# Fitting a nanobody to an RNA polymerase sigma subunit

A protein surface that mixes hydrophobic, acidic and basic side chains poses an awkward chemical problem. A binder gains by covering the oily parts, but pays for any charge it strips of water and leaves without a partner. Here that surface belongs to an RNA polymerase sigma subunit from Prevotellaceae, possibly just one domain of it, and the binder is a nanobody.

Target sequence: MDNSSDTLRLDKFSRQLHNYLLLAHKSALLVSDVDKANLNILLTMLGGLDKDIIDAYYGLFGETAKPVEQLALKYRVTQDALREIIAKDLHRLSISPEWQMMMRRMKPIVQKKIGFTI

Starting nanobody: QVQLQESGGGLVQAGGSLRLSCAASGSIPDAISLGWYRQAPGKQRELVAAIISRSVLQYANSVKGRFTISRDNAANTVYLQMNSLKPEDTAVYYCNVFKLLGKDSLAEYWGQGTQVTVSS

Predicted structure:
């Protein structure tokens, strides 16, 4: 299960990262263990709380993906506030040089799947 | 453990301004939320403003455009700038912190409160 059908409000750049995170959850072929290690390092830029939220929402690094409903209850916030946190986290990372470099070094098939064209 | 101390309350005429401060004695940069609540006599405590996960701001409808919440991480302090004050804003204002302790424990901390009184 993943959150691919959730109604996050994402710009184009945030959408590319969102799609990569969904792919990392479901495809060990396209997102290898080395790729996941690099992703883990990128996500640390968010800080511990925000990384925990992203890891849980996308089901990364051995976690099951958790719906906004469950995470909002856990952190005692509204579902809309949680969606805004996720969207802002994705935006922050999506415009970072670290993410831009990762994206440019991906295999062309992965770039196409996340909606990145050079 | 986090201890919270509010300051900046007092008596002010309608239309005036006050700035509340909440000094924390423990780490708050990793808090889930930092906020201000208020309680008028005979009423339930209500949310005034909150910073959620450092990036999401919430305000009660009655204070939007008049109040601004902010934080200073270096000073470990949360502020509430209150402009265009009305008699209806009269209340005790409480600072509140929610944070995660370890993996799944939540902790909630409250200050003692500071009185704000707005005269007409």
């Amino acid at each position: 299960m993943d959150n691919s059908s959730d109604t996050l409000r994402l710009d184009k750049f945030s959408r590319q990262l969102h799609n990569y995170l969904l792919l990392a959850h479901k495809s060990a072929l396209l997102v290898s263990d080395v790729d996941k290690a690099n992703l883990n390092i990128l996500l640390t830029m968010l800080g511990g709380l925000d990384k925990d939220i992203i890891d849980a929402y996308y089901g990364l690094f051995g976690e099951t993906a958790k719906p906004v409903e469950q995470l909002a209850l856990k952190y005692r916030v509204t579902q809309d506030a949680l969606r805004e946190i996720i969207a802002k986290d994705l935006h922050r990372l999506s415009i970072s040089p670290e993410w831009q470099m990762m994206m440019r070094r991906m295999k062309p098939i992965v770039q196409k799947k996340i909606g990145f064209t050079i | 453990q986090v201890q919270l101390q509010e300051s900046g309350g007092g008596l002010v005429q309608a239309g005036g301004s006050l700035r509340l401060s909440c000094a924390a004695s423990g780490s708050i940069p990793d808090a889930i939320s930092l906020g201000w609540y208020r309680q008028a006599p005979g009423k339930q405590r209500e949310l005034v403003a909150a910073i959620i996960s450092r990036s999401v701001l919430q305000y009660a409808n009655s204070v939007k455009g008049r109040f601004t919440i902010s934080r200073d991480n270096a000073a470990n302090t949360v502020y509430l700038q209150m402009n265009s004050l009305k008699p209806e804003d009269t209340a005790v204002y409480y600072c509140n912190v929610f944070k995660l302790l370890g993996k799944d424990s939540l902790a909630e901390y409250w200050g003692q409160g500071t009185q704000v009184t707005v005269s007409s």

All structures and binding outcomes here are computed, and none is measured. Residues are numbered sequentially along each chain, without an antibody numbering scheme. Each round mutates the incumbent, the best design so far, and is judged against it. Mutations always belong to the binder.

## 1. I52D

Scoring I52D suggests far poorer binding to the target. The binder's I52, in CDR2, rests against target V77, and with aspartate the complex cannot be modelled reliably. Burying a charge against valine is probably costly.

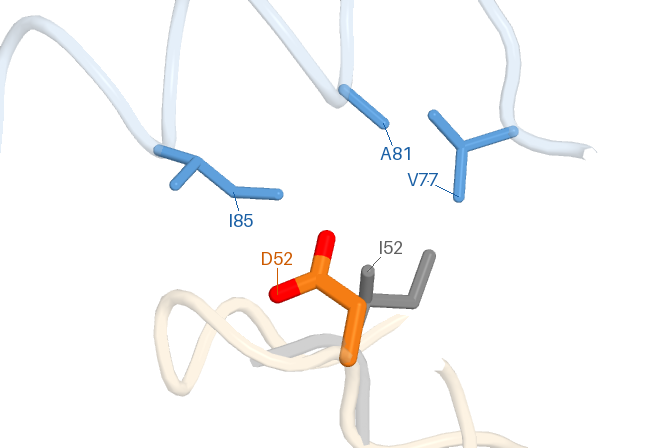
I52D, laid onto the earlier design's pose, near target V77, A81 and I85, with the old side chain gray, the new one orange and target residues blue. Dashes in these pictures mark polar contacts in a single prediction; the text goes by what most predictions agree on, which may be fewer bonds.

## 2. S55P

The binder bearing S55P is predicted to engage the target far less tightly than the incumbent does. S55, in CDR2, makes a backbone hydrogen bond to target K88, while the mutant has no dependable placement. Proline restricts the backbone and may distort this loop.

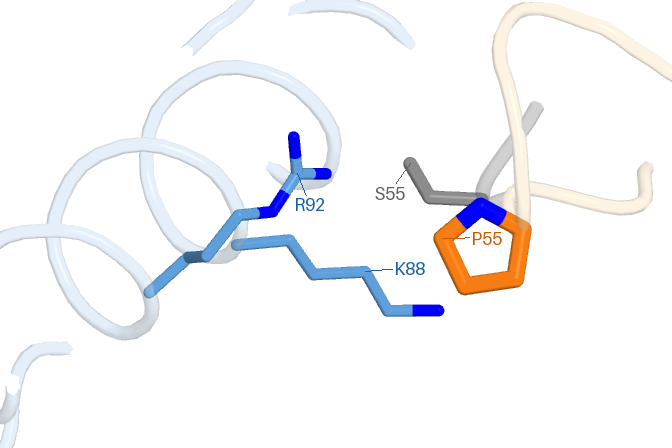
S55P with target K88 and R92.

## 3. V56D

V56D modifies the binder, and its predicted affinity falls steeply. V56, also in CDR2, lies against target E84 and I85. The mutant's position is uncertain, but aspartate would plausibly repel the glutamate and make a poor neighbor for the isoleucine.

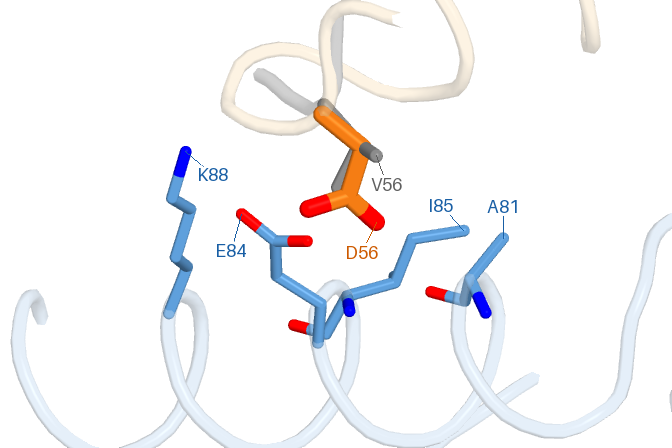
V56D, laid onto the earlier design's pose, near target A81, E84, I85 and K88.

## 4. S55F

In the S55F variant, the binder's modelled hold on the target is weaker. No trustworthy complex emerges, so the fate of the backbone bond to target K88 is unknown. The ring may be too bulky here.

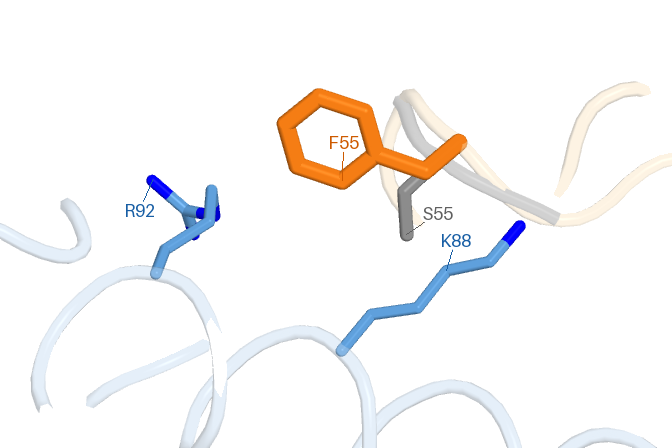
S55F with target K88 and R92.

## 5. L100Y

Scoring L100Y suggests better binding. In CDR3, leucine only grazes target D52 and Y75. Tyrosine settles against target G48, L49 and D52 and hydrogen-bonds to that aspartate. A ring tipped with a hydroxyl seems well suited to a patch that is partly oily and partly acidic. L100Y joins the incumbent.

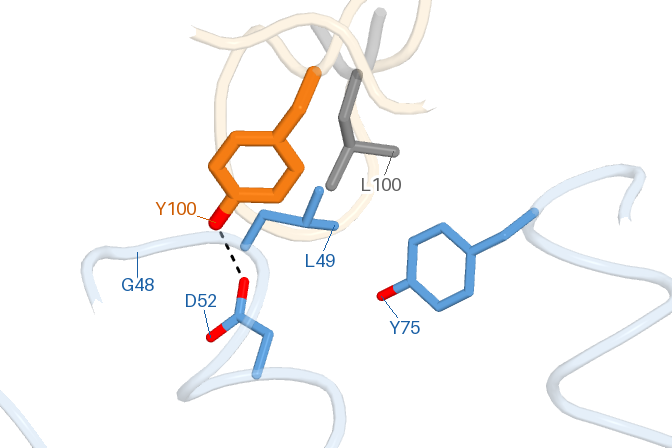
L100Y with target G48, L49, D52 and Y75.

## 6. Y100Q/D104E/E108Y

The binder bearing Y100Q/D104E/E108Y is expected to engage the target far less tightly than the incumbent does. Glutamine gives up the tyrosine's packing and hydrogen bond. E104 only brushes target K74, with which D104 forms a salt bridge, and Y108 leans on target R76 without the salt bridge of E108. Any of these CDR3 losses could contribute.

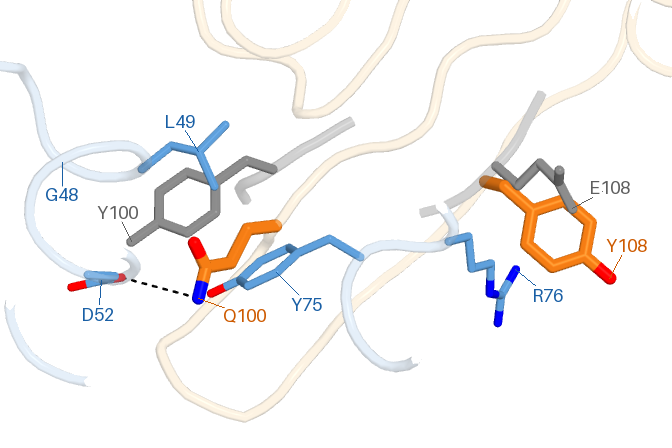
Y100Q and E108Y with target G48, L49, D52, Y75 and R76.

## 7. S55T

With S55T, predicted affinity holds about steady. Threonine keeps the backbone hydrogen bond to target K88, and its extra methyl group appears to make little difference. The incumbent retains serine.

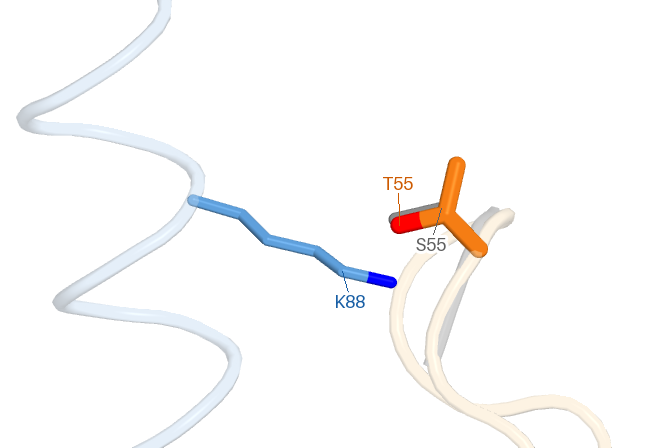
S55T with target K88.

## 8. F98R

In the F98R variant, the computed hold on the target is essentially unchanged. F98, in CDR3, lies against target Y75 and R76. Arginine still rests on R76 and hydrogen-bonds to the backbone of both, while binder Q58 gains a bond to the backbone of target T78. These bonds may simply offset the lost aromatic contact. The mutation is not kept.

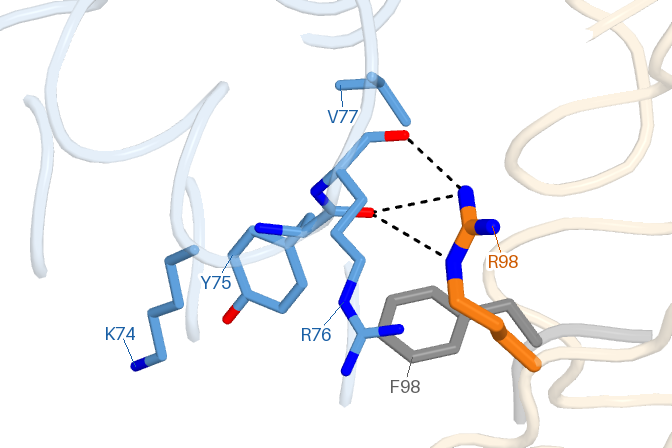
F98R with target K74, Y75, R76 and V77.

## 9. I52F/K103L/L106V

Scoring I52F/K103L/L106V suggests much poorer binding. In the incumbent, I52 contacts target V77 and I85, while in CDR3, K103 forms a salt bridge with target E63 and L106 lies against target Y75. The variant cannot be placed with confidence. Crowding at position 52 and loss of the charge pair are both plausible causes.

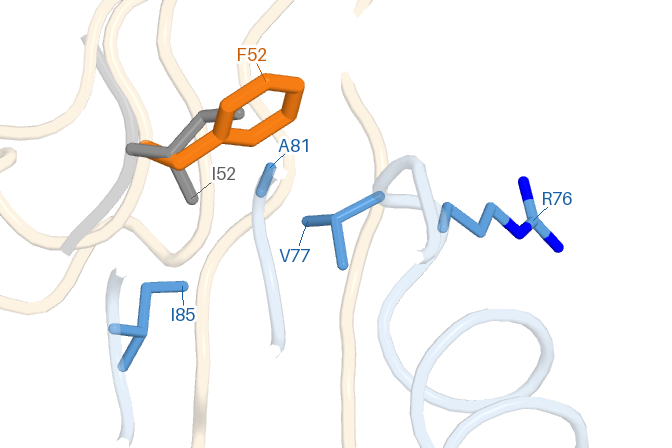
I52F with target R76, V77, A81 and I85.

## 10. D104S

The binder bearing D104S is predicted to engage the target less tightly than the incumbent does. Serine, short and neutral, makes no lasting contact in place of the salt bridge to target K74. As a lone mutation, this is good evidence that the charge pair contributes.

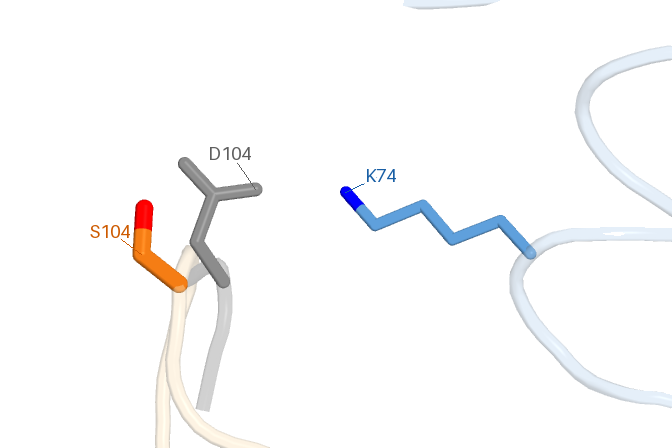
D104S with target K74.

## 11. S53R/S55I/L106D

S53R/S55I/L106D alters the binder, and its expected affinity falls. S53, in CDR2, hydrogen-bonds to target D50 and touches target I85. Arginine makes a salt bridge with D50 and contacts target L49 and I85. I55 rests on target K88 without the backbone bond, and D106 loses touch with target Y75. A new salt bridge evidently does not guarantee a net gain.

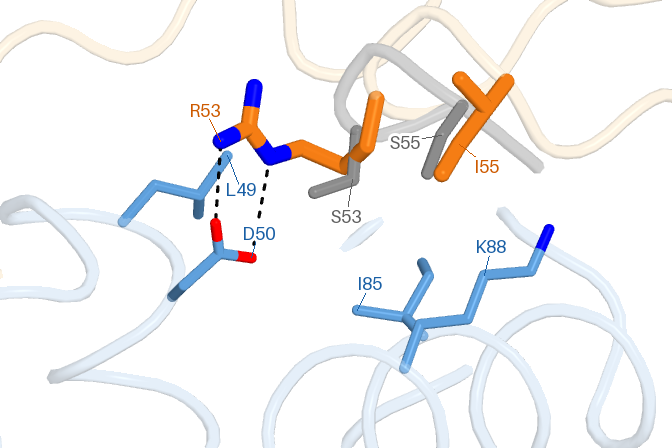
S53R and S55I with target L49, D50, I85 and K88.

## 12. V56N/F98W/L106I

In the V56N/F98W/L106I variant, the modelled hold is far weaker. The incumbent's V56 nestles among target A81, E84, I85 and K88, while F98 and L106 both meet target Y75. No reliable complex shows what replaces these contacts. A polar residue at 56 is a suspect, as in round 3, but the other mutations may share the blame.

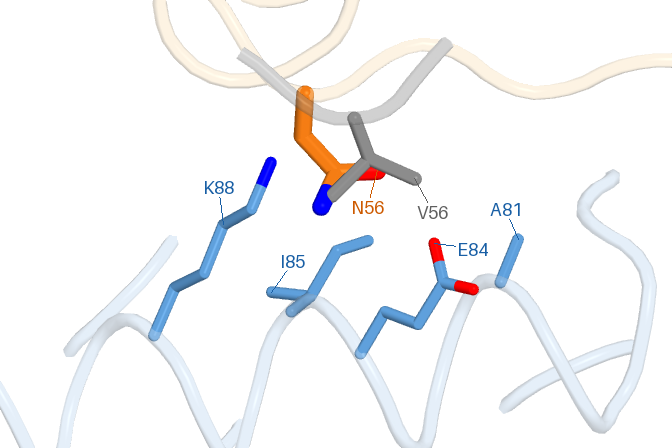
V56N with target A81, E84, I85 and K88.

## 13. I32W/S53M/K103Y

Scoring I32W/S53M/K103Y suggests far poorer binding. I32, in CDR1, sits against target L49 and Y75, and tryptophan is much larger. The other mutations remove the hydroxyl that can bond to target D50 and the charge that pairs with target E63. The predicted arrangement is too uncertain to separate these effects.

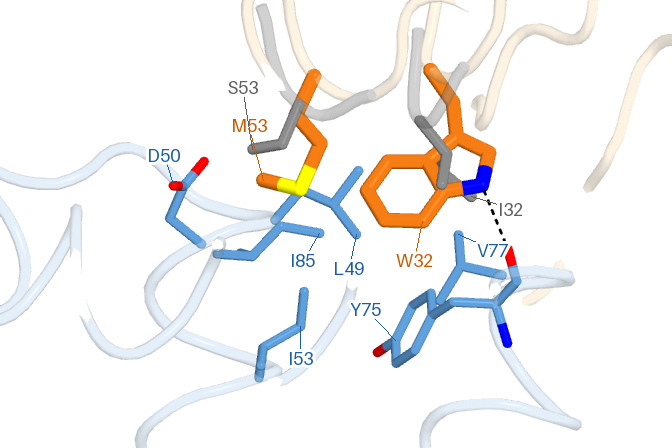
I32W and S53M with target L49, D50, I53, Y75, V77 and I85.

## 14. I32N

The binder bearing I32N is expected to engage the target less tightly than the incumbent does. Asparagine keeps contact with target L49 but not Y75. Binder S53 also parts from target I85, and binder F98 from target Y75, though binder Q58 gains contacts with target V77 and T78. Isoleucine may help seat the neighboring loops on this hydrophobic patch.

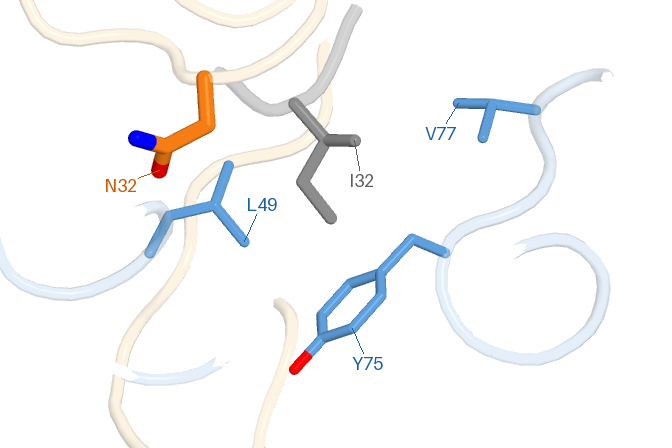
I32N with target L49, Y75 and V77.

## 15. L106Q

With L106Q, predicted affinity rises. Leucine lies against target Y75, whereas glutamine only skims target K74 and Y75, so the contacts do not explain the gain. L106Q is carried forward alongside L100Y.

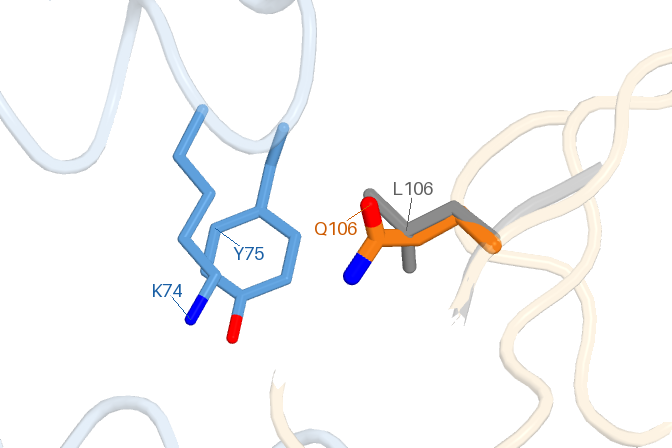
L106Q with target K74 and Y75.

## 16. I32W/R54T/G102K

In the I32W/R54T/G102K variant, the computed hold is weaker. Tryptophan spreads across target L49, I53, Y75, V77 and I85 and hydrogen-bonds to the Y75 backbone. R54T removes a positive charge near target R92, but neither T54 nor K102 makes a stable contact.

The binder also shifts. Its Q58 and Y100 gain contacts, but its S53 loses target D50 and I85, and its F98 loses target Y75. The large ring may win its contacts by displacing its neighbors, although this round does not isolate it.

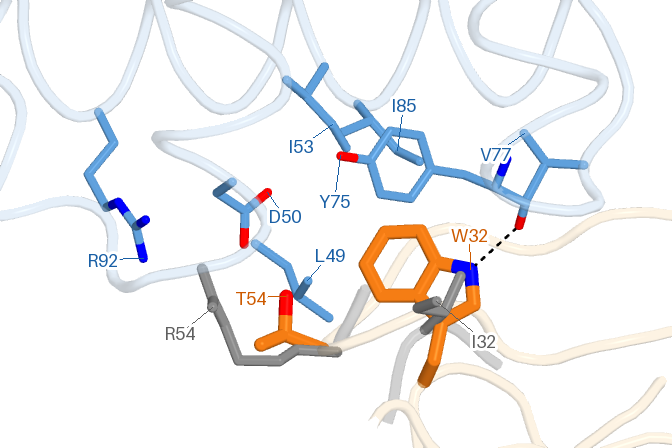
I32W and R54T with target L49, D50, I53, Y75, V77, I85 and R92.

## 17. Q58E

Scoring Q58E suggests roughly unchanged binding. In CDR2, glutamine rests against target T78, and glutamate keeps that contact while adding a hydrogen bond to it. The bond may only repay the cost of drawing a charge out of water. The incumbent retains Q58.

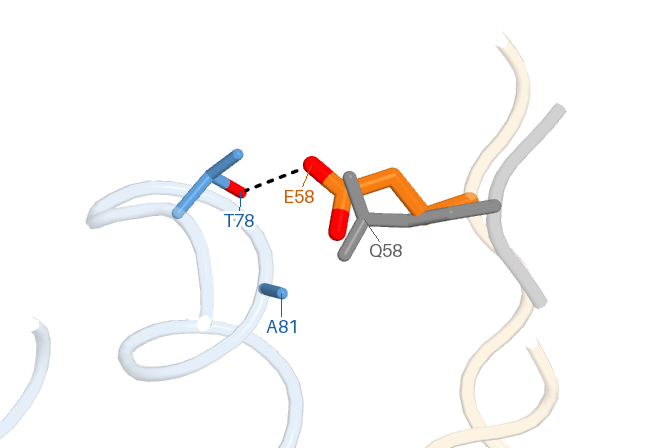
Q58E with target T78 and A81.

## 18. S55T/V56I/F98R

The binder bearing S55T/V56I/F98R is predicted to engage the target more tightly than the incumbent does. T55 trades the backbone bond to target K88 for a glancing contact. I56 lies against target E84, I85 and K88, where valine meets A81, E84 and I85. R98 again bonds to the backbone of target Y75 and R76, despite the latter's like charge. Binder K103 gains a backbone bond to target D52, and binder Q106 a bond to the backbone of target K74.

S55T and F98R each make little difference alone, so V56I is a tempting explanation. However, it is never tested singly, and those earlier rounds lack L106Q. All three mutations join the incumbent.

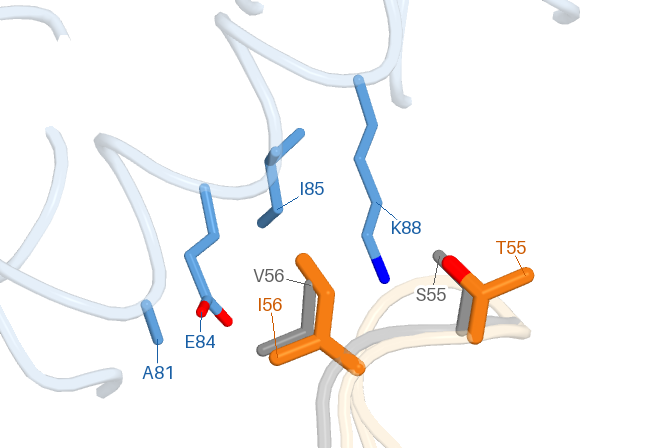
V56I and S55T with target A81, E84, I85 and K88.

## 19. T55S/R98L/E108D

T55S/R98L/E108D changes the binder, and its predicted affinity falls. S55 hydrogen-bonds to target K88, D108 preserves the salt bridge to target R76, and binder N96 gains a bond to R76. Leucine, however, cannot make arginine's hydrogen bonds and hardly reaches target Y75 and R76. Binder S53 also loses its bond to target D50, and binder K103 its backbone bonds to target D52 and K74. These losses probably outweigh the gains, though no single mutation can be blamed.

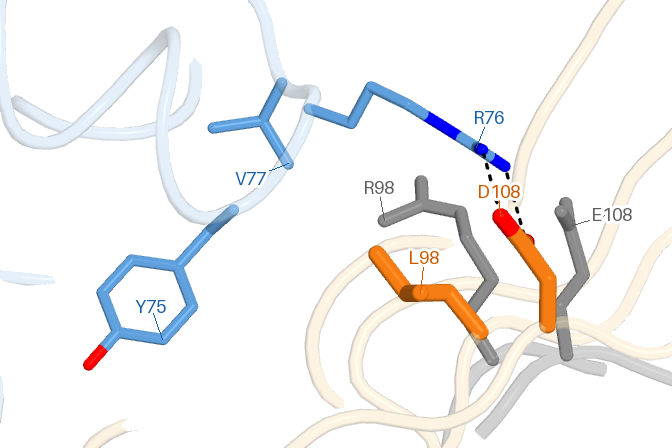
R98L and E108D with target Y75, R76 and V77.

## The resulting design

The best design comes from round 18 and carries S55T/V56I/F98R/L100Y/L106Q. It is predicted to bind far better than the starting nanobody, with moderate confidence in the modelled interface.

Final nanobody: QVQLQESGGGLVQAGGSLRLSCAASGSIPDAISLGWYRQAPGKQRELVAAIISRTILQYANSVKGRFTISRDNAANTVYLQMNSLKPEDTAVYYCNVRKYLGKDSQAEYWGQGTQVTVSS

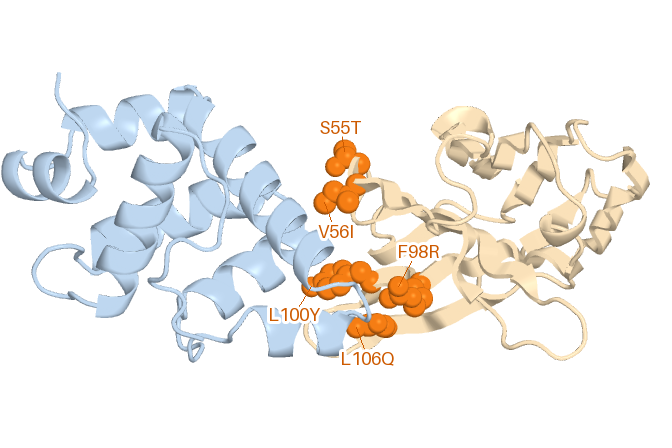
The whole final complex, with the target pale blue, the binder pale orange and the side chains that differ from the start as orange spheres.

## What this target wants

The predictions favor branched hydrophobic side chains at binder positions 32, 52 and 56, covering target L49, Y75, V77 and I85. Charged or polar replacements there fare poorly, as do the combinations that put large rings at 32 or 52. Nearby, they favor keeping serine at 53 for target D50, and a small residue such as serine or threonine at 55, avoiding proline and phenylalanine.

In CDR3, they favor tyrosine at 100, which offers both packing and a hydrogen bond around target G48, L49 and D52. Glutamine is preferred to leucine at 106, for reasons that remain unclear. Position 98 accepts phenylalanine or arginine, the latter bonding to the target's backbone at Y75 and R76.

The predictions also favor keeping the charge pairs of binder D104 with target K74, binder K103 with target E63, and binder E108 with target R76, although only the first is tested alone. Above all, they argue against adding a contact at the expense of the surrounding fit.